# Side-chain changes in a minibinder against serine protease Do

A strand valine stands out at this site on serine protease Do from Luteimonas, cradled by nonpolar side chains of a 68-residue starting minibinder. More hydrophobic strand residues lie nearby, bordered by acidic loops. All structures and binding effects here are computed rather than measured.

Target sequence: MRKTLLALGLALATLPAFAAQPLVPGKAVQGRLQASDRPSDRGGRSHDYSLRLRQGQLVVITARSEDFDPVLLVFGGDGELLAENDDHENGSTNAAVVMTAPETGTYTVRVNSLPMGDGHLGDYTLRAVVLEDN

Starting binder: QSLAEIRRQYRAFRVLYRDLSGPSDVDQVASAFRQAGFPEADYLASLFRNVPEAELDAEFERYLARQQ

In silico complex, binder last:
Amino acid sequence: MRKTLLALGLALATLPAFAAQPLVPGKAVQGRLQASDRPSDRGGRSHDYSLRLRQGQLVVITARSEDFDPVLLVFGGDGELLAENDDHENGSTNAAVVMTAPETGTYTVRVNSLPMGDGHLGDYTLRAVVLEDN
Amino acid sequence: QSLAEIRRQYRAFRVLYRDLSGPSDVDQVASAFRQAGFPEADYLASLFRNVPEAELDAEFERYLARQQ
Repeated sequence: MRKTLLALGLALATLPAFAAQPLVPGKAVQGRLQASDRPSDRGGRSHDYSLRLRQGQLVVITARSEDFDPVLLVFGGDGELLAENDDHENGSTNAAVVMTAPETGTYTVRVNSLPMGDGHLGDYTLRAVVLEDN
Repeated sequence: QSLAEIRRQYRAFRVLYRDLSGPSDVDQVASAFRQAGFPEADYLASLFRNVPEAELDAEFERYLARQQ
């Protein structure tokens, strides 16, 4: 039990500290989904970003890729899905989400790809624009 | 909705305008606004599709004046 117990404990200690990269409102982020990235719940790959919002702020988030069709999701601080783009444009390489922040806090912005042929990896641009309640 | 709320929607579209590369991009942003329940989504899509950039602010201000 000596060596095996230590190995098991180390494996548990190495789980998680996945800090989402911060989004700075108004600044574009250049990202790249790779096969080594975290799998999404929808069969593609996934990146997470954090965004601080105050209650009542309007946020508009856009993702663009010429390599895959991006899906945008926004989660609240307790993990509740608050917004997701509903992409009806077959020739479009954009996703957009608009929401008003229901409470002050840190939100997760997720960029997913969907597996569609060979086009689920590659480069993307992500941007958030935040406007006040007035 | 108030005039300030209408102006906020315009500013959001206006800031994003340079990131939109064609009419389908405008329509996707408009769809996101519509899904979020913003009444001006269709007007703003039409404005940004049809009005040259140099005339956007003036045309929007005329629209806003009519909402009083």

Each variant is made from the best design so far and compared with it. Changes always refer to the binder.

## R8M

Problem: On helix 1, R8 forms a salt bridge with target D133, hydrogen-bonds to the G56 backbone and lies against L58 and L131. Assess whether R8M damages predicted binding.

Solution: It does, severely, and no reliable pose emerges. Methionine is long but lacks the charge and hydrogen-bond donors that probably anchor this position.

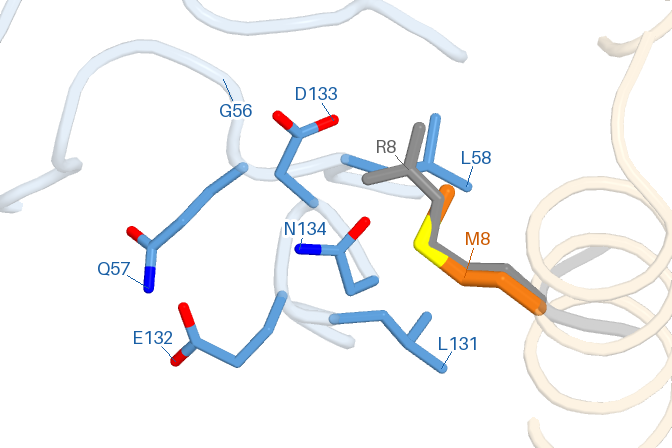
R8M overlaid on the earlier pose near target G56 and D133, with the old side chain gray, the new orange and target residues blue. In every panel, a dashed line is a polar contact in that particular model; a bond that most other predictions lack is treated as absent in the text.

## L16W and F33R

Problem: Binder L16 rests on target V60 and T62, while F33, on helix 2, meets target V98. May I ask whether L16W with F33R reduces the modelled hold?

Solution: Yes, greatly, and the binder's placement becomes uncertain. Either extra bulk or a charge on this nonpolar patch could be responsible.

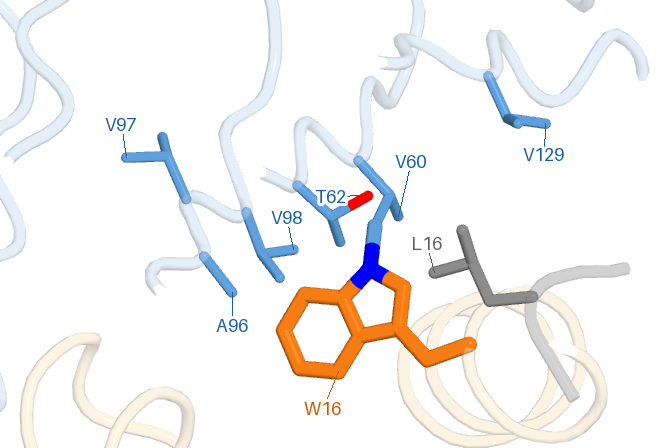
L16W beside target V60, T62 and V98.

## L20R and F38W

Problem: Binder L20 grazes target R64, and loop residue F38 covers target L58 and V98. Assume L20R and F38W are introduced. Is binding predicted to drop?

Solution: Yes, it is. Tryptophan keeps the same partners, but arginine finds no steady one, and binder Q35 loses its hydrogen bond to target E84. Repulsion from target R64 may contribute.

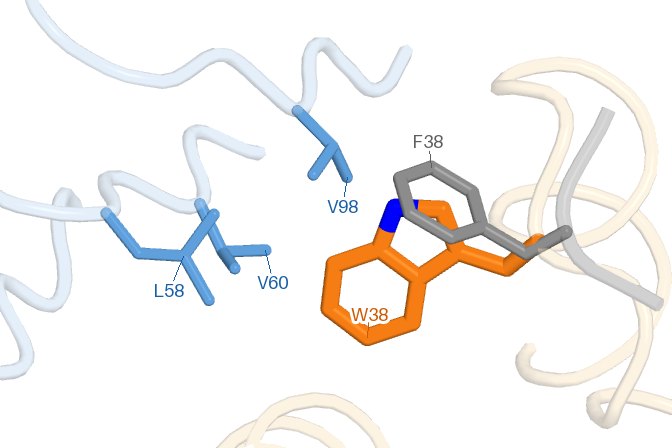
F38W near target L58 and V98, with the old binder overlaid on the new pose.

## S21Q, A32F and F38W

Problem: Binder loop residue S21 has no steady partner, A32 meets target A96, and F38 meets target L58 and V98. Assess whether S21Q, A32F and F38W damage binding.

Solution: They don't; predicted binding is about level. Binder Q21 brushes target R64, F32 adds target N85 and A95, and W38 keeps the old partners. Binder D19 gains target T62 while A36 leaves target V98, so gains and losses may cancel.

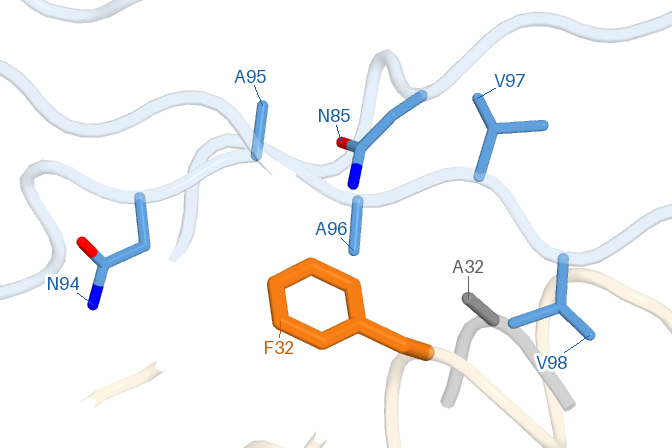
A32F beside target N85, A95 and A96.

## Q35S

Problem: On helix 2, Q35 hydrogen-bonds to the backbone of target E84. Does Q35S loosen the hold?

Solution: No, the predicted hold is about the same. Serine bonds to target D86 instead, apparently an even trade. The change is not kept.

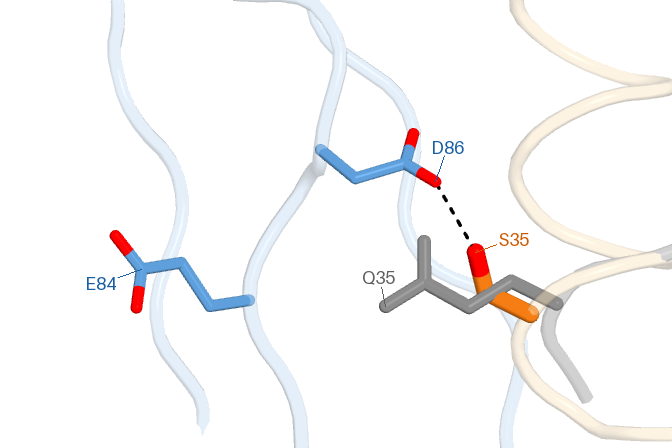
Q35S with target E84 and D86.

## R8V and A12L

Problem: Binder R8 links target G56 and D133, while A12, a turn along the helix, skims target L58, V60 and L131. Assume R8V and A12L are introduced. Is binding predicted to drop?

Solution: Yes, steeply, with no dependable pose. Valine cannot make arginine's polar links, and leucine may crowd the interface; their shares cannot be separated.

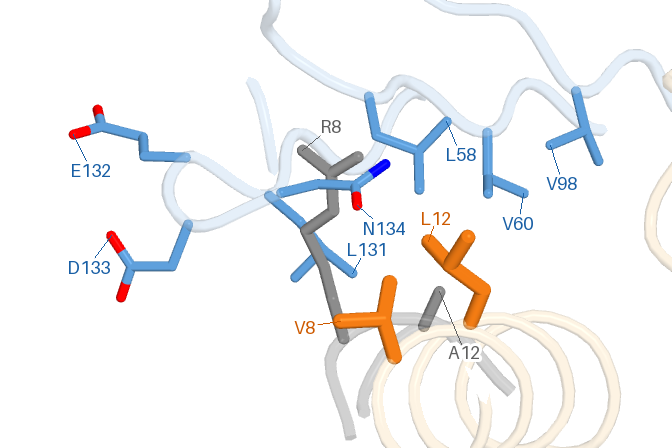
R8V and A12L near target L58, V60, L131 and D133.

## R8Y, A12F and D25Q

Problem: Binder R8 pairs with target D133, A12 sits by target L131, and D25 hydrogen-bonds to target N94. Assess whether R8Y, A12F and D25Q damage binding.

Solution: They do; predicted binding suffers badly, and the complex is poorly defined. Losing the positive charge while adding two rings plausibly unseats helix 1.

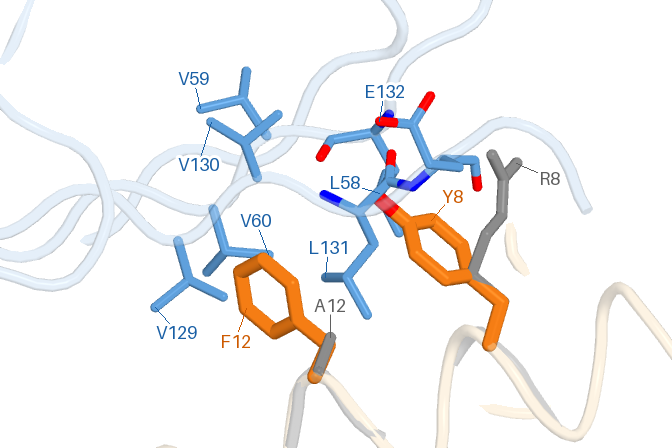
R8Y and A12F overlaid on the earlier pose near target L58, V60 and L131.

## A12E, L16F and A36G

Problem: Binder A12 skims target L58, V60 and L131, L16 contacts target V60 and T62, and A36 meets target V98. Do A12E, L16F and A36G reduce the hold?

Solution: Yes, the predicted hold falls sharply, leaving no trustworthy pose. A charge among nonpolar residues, a bulky ring and a helix-loosening glycine are all possible causes.

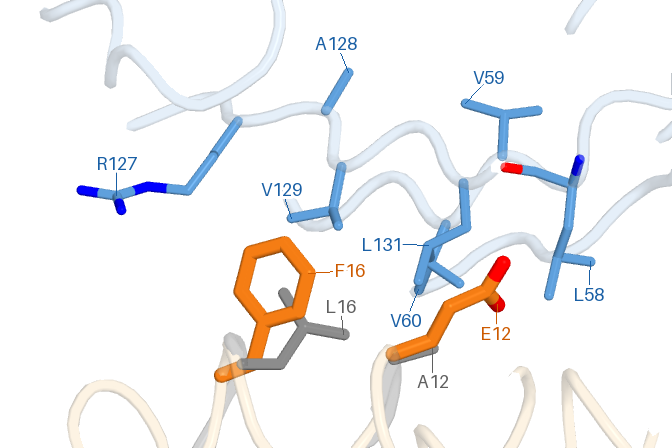
L16F and A12E overlaid on the earlier pose near target V60, V129 and L131.

## A36M

Problem: On helix 2, A36 sits against target V98. Assume A36M is introduced. Is binding predicted to drop?

Solution: Yes, it is predicted to drop. Methionine touches target M99 as well as V98, but neighbouring binder Q35 loses its bond to target E84. The longer side chain may nudge the helix aside.

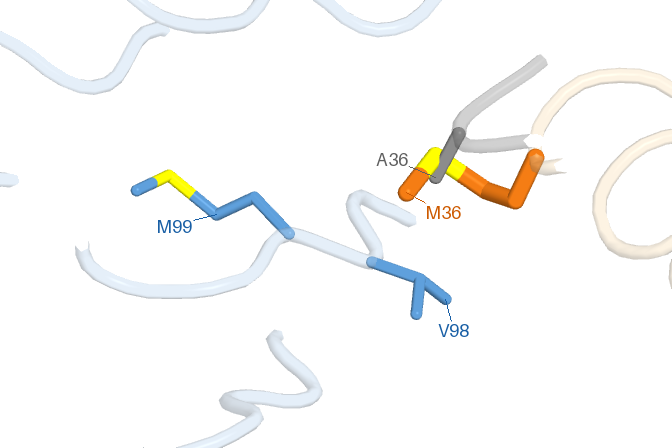
A36M against target V98 and M99.

## A12I

Problem: Binder A12 only lightly touches target L58, V60 and L131. Assess whether A12I damages binding.

Solution: It does; predicted binding suffers. Isoleucine presses on all three and on target V129, and binder S21 gains a hydrogen bond to target R64, yet Q35 loses target E84. Despite the added contacts, a small residue probably lets the binder seat better.

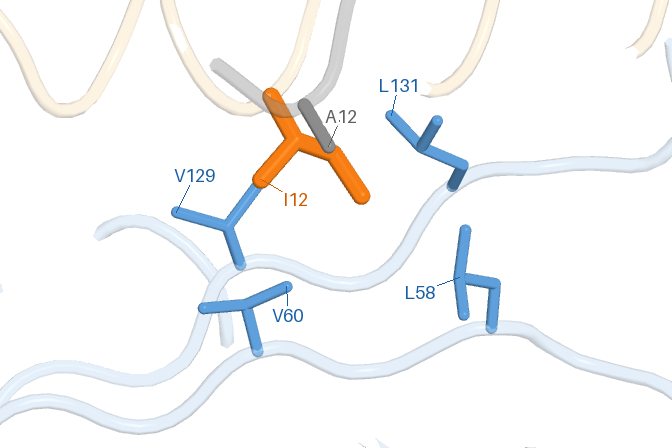
A12I among target L58, V60, V129 and L131.

## S21G

Problem: S21, in the loop after helix 1, makes no lasting target contact. If I may ask, does S21G reduce the hold?

Solution: No, the predicted hold becomes firmer, and this is now the best design so far. Glycine has no steady partner either, though binder A12 settles onto target L131. The contacts hardly explain the gain; glycine's backbone freedom may ease the turn.

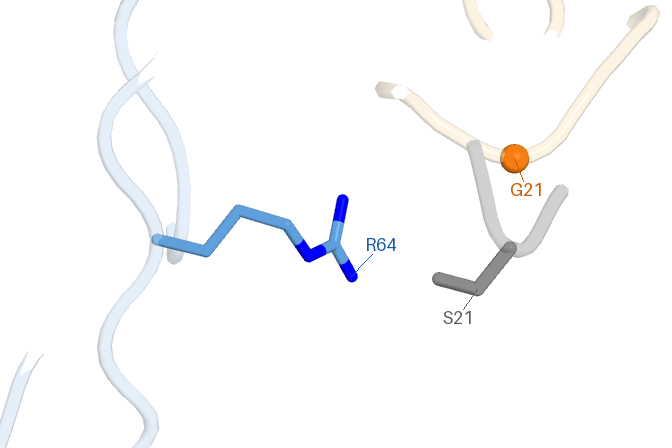
S21G near target R64.

## A4T, L16W and L20T

Problem: In this updated design, A4 grazes target D133, L16 lies on target V60 and V98, and L20 on target T62 and N94. Assume A4T, L16W and L20T are introduced. Is binding predicted to drop?

Solution: Yes, by a wide margin. Neither threonine holds a contact, tryptophan merely brushes target T62, and binder D19 loses its backbone hydrogen bond to target R64. Lost leucine packing is the likely cause.

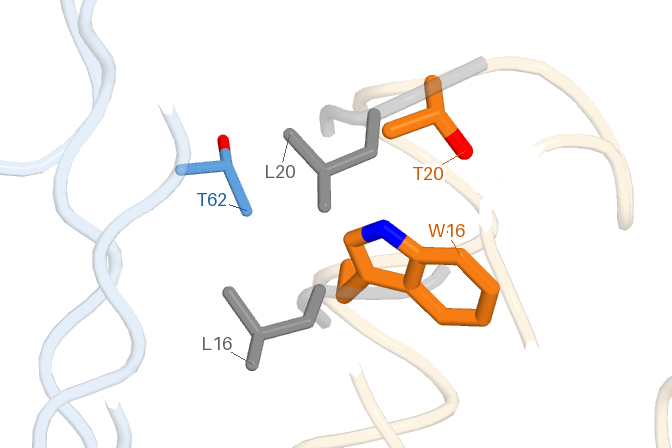
L20T and L16W near target T62, with the old binder overlaid on the new pose.

## R8F and Q28A

Problem: Binder R8 bonds to the target G56 backbone and rests on L58 and L131; binder Q28 hydrogen-bonds to target N94. Assess whether R8F with Q28A damages binding.

Solution: It does; predicted binding suffers greatly. Phenylalanine still meets target L58 and L131, and alanine meets N94, but both hydrogen bonds vanish. The pose shifts, with helix 2 gaining contacts as binder A12 and V15 lose some. Those bonds may help align the binder.

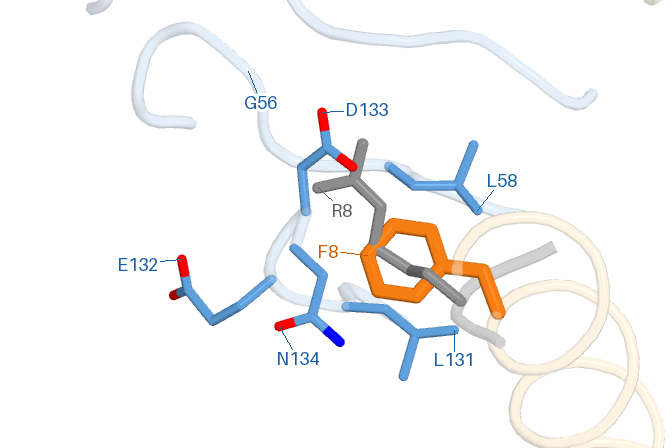
R8F beside target G56, L58 and L131.

## R8K, D25E and A32T

Problem: Binder R8 engages target G56, L58 and L131, D25 brushes target N94, and A32 skims target A96 and V98. Do R8K, D25E and A32T weaken the hold?

Solution: No, the modelled hold strengthens, and all three are carried forward. Lysine keeps the G56 bond and forms a salt bridge with target D133. Threonine nestles against target A96, V97 and V98, while glutamate has no steady partner. The salt bridge plausibly helps, but no change is isolated.

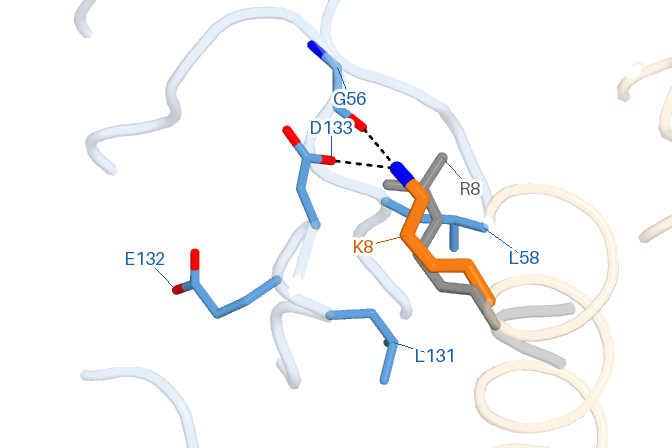
R8K with target G56, L131 and D133.

## T32A and F38Q

Problem: Binder T32 contacts target A96, V97 and V98, and F38 covers target L58, V98 and M99. Assume T32A and F38Q are introduced. Is binding predicted to drop?

Solution: No, it's predicted to rise, and both are kept. Alanine touches only lightly, while glutamine hydrogen-bonds to target T100. Binder L20 gains target T62 and R64, though K8 loses its bond to target G56. A new polar link and some reseating may outweigh the lost packing.

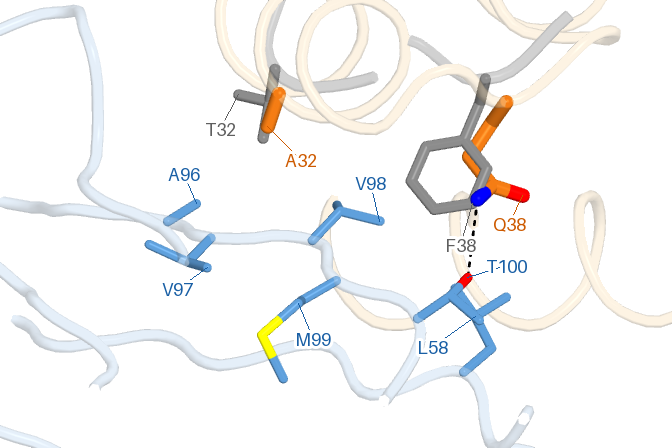
F38Q and T32A near target A96, V98 and T100.

## R11M, A12P and Q38V

Problem: Binder R11 bonds to the target E132 backbone, A12 rests on target L131, and Q38 bonds to target T100. Assess whether R11M, A12P and Q38V damage binding.

Solution: They do; predicted binding falls steeply, and no pose is convincing. Proline likely distorts helix 1, and the other new side chains cannot replace those hydrogen bonds.

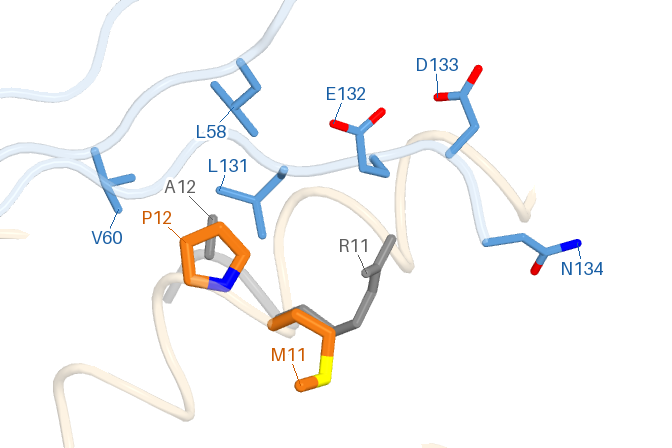
A12P and R11M overlaid on the earlier pose near target L131 and E132.

## L16Q

Problem: Binder L16 lies against target V60 and A96. Might I ask whether L16Q reduces the hold?

Solution: Yes, the predicted hold is much reduced. Glutamine hydrogen-bonds to target T62 and the V60 backbone, but binder V15 leaves V60, and binder D19 and Q28 lose bonds to target R64 and N94, respectively. Burying an amide probably costs more than its new bonds repay.

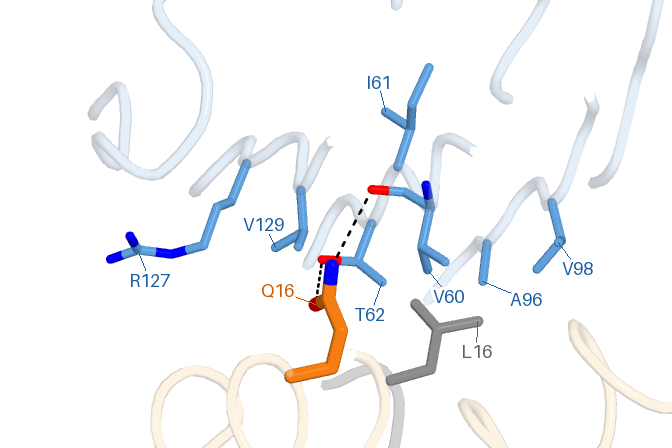
L16Q beside target V60, T62 and A96.

## The resulting design and what this target wants

The overall best design carries R8K, S21G, D25E and F38Q, and is predicted to bind far better than the start, with a confidently modelled interface.

Final binder: QSLAEIRKQYRAFRVLYRDLGGPSEVDQVASAFRQAGQPEADYLASLFRNVPEAELDAEFERYLARQQ

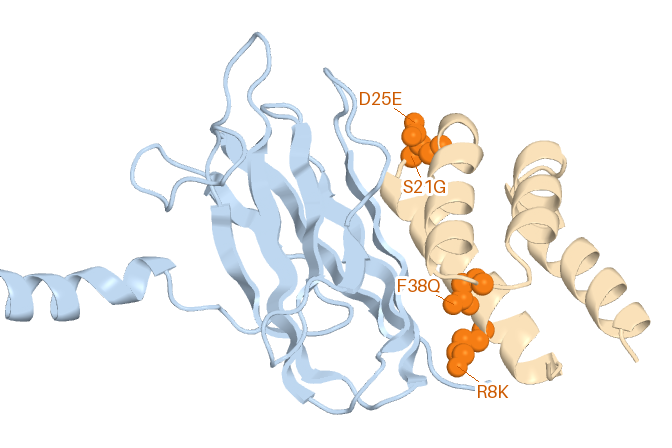
The final complex, with the target pale blue, the binder pale orange and side chains that differ from the start as orange spheres.

On helix 1, the predictions favor a long, positive side chain at position 8 near target D133, a small alanine at 12, and leucines at 16 and 20 over target V60, T62 and A96. Binder V15 extends that packing, R11 bonds to target E132, and D19 pairs with target R127. Glycine is favored at 21 in the following loop.

On helix 2, F33 and a compact A36 cover target V98, while Q28 bonds to target D87 and N94. Position 35 accepts glutamine or serine. Glutamine at loop position 38 reaches target T100 and is favored together with alanine at 32.

The predictions discourage larger residues at 12 or 36 and a polar one at 16. Uncharged residues at 8 and aromatic ones at 16 also fare poorly, though mostly alongside other changes. Extra contacts alone do not ensure better predicted binding.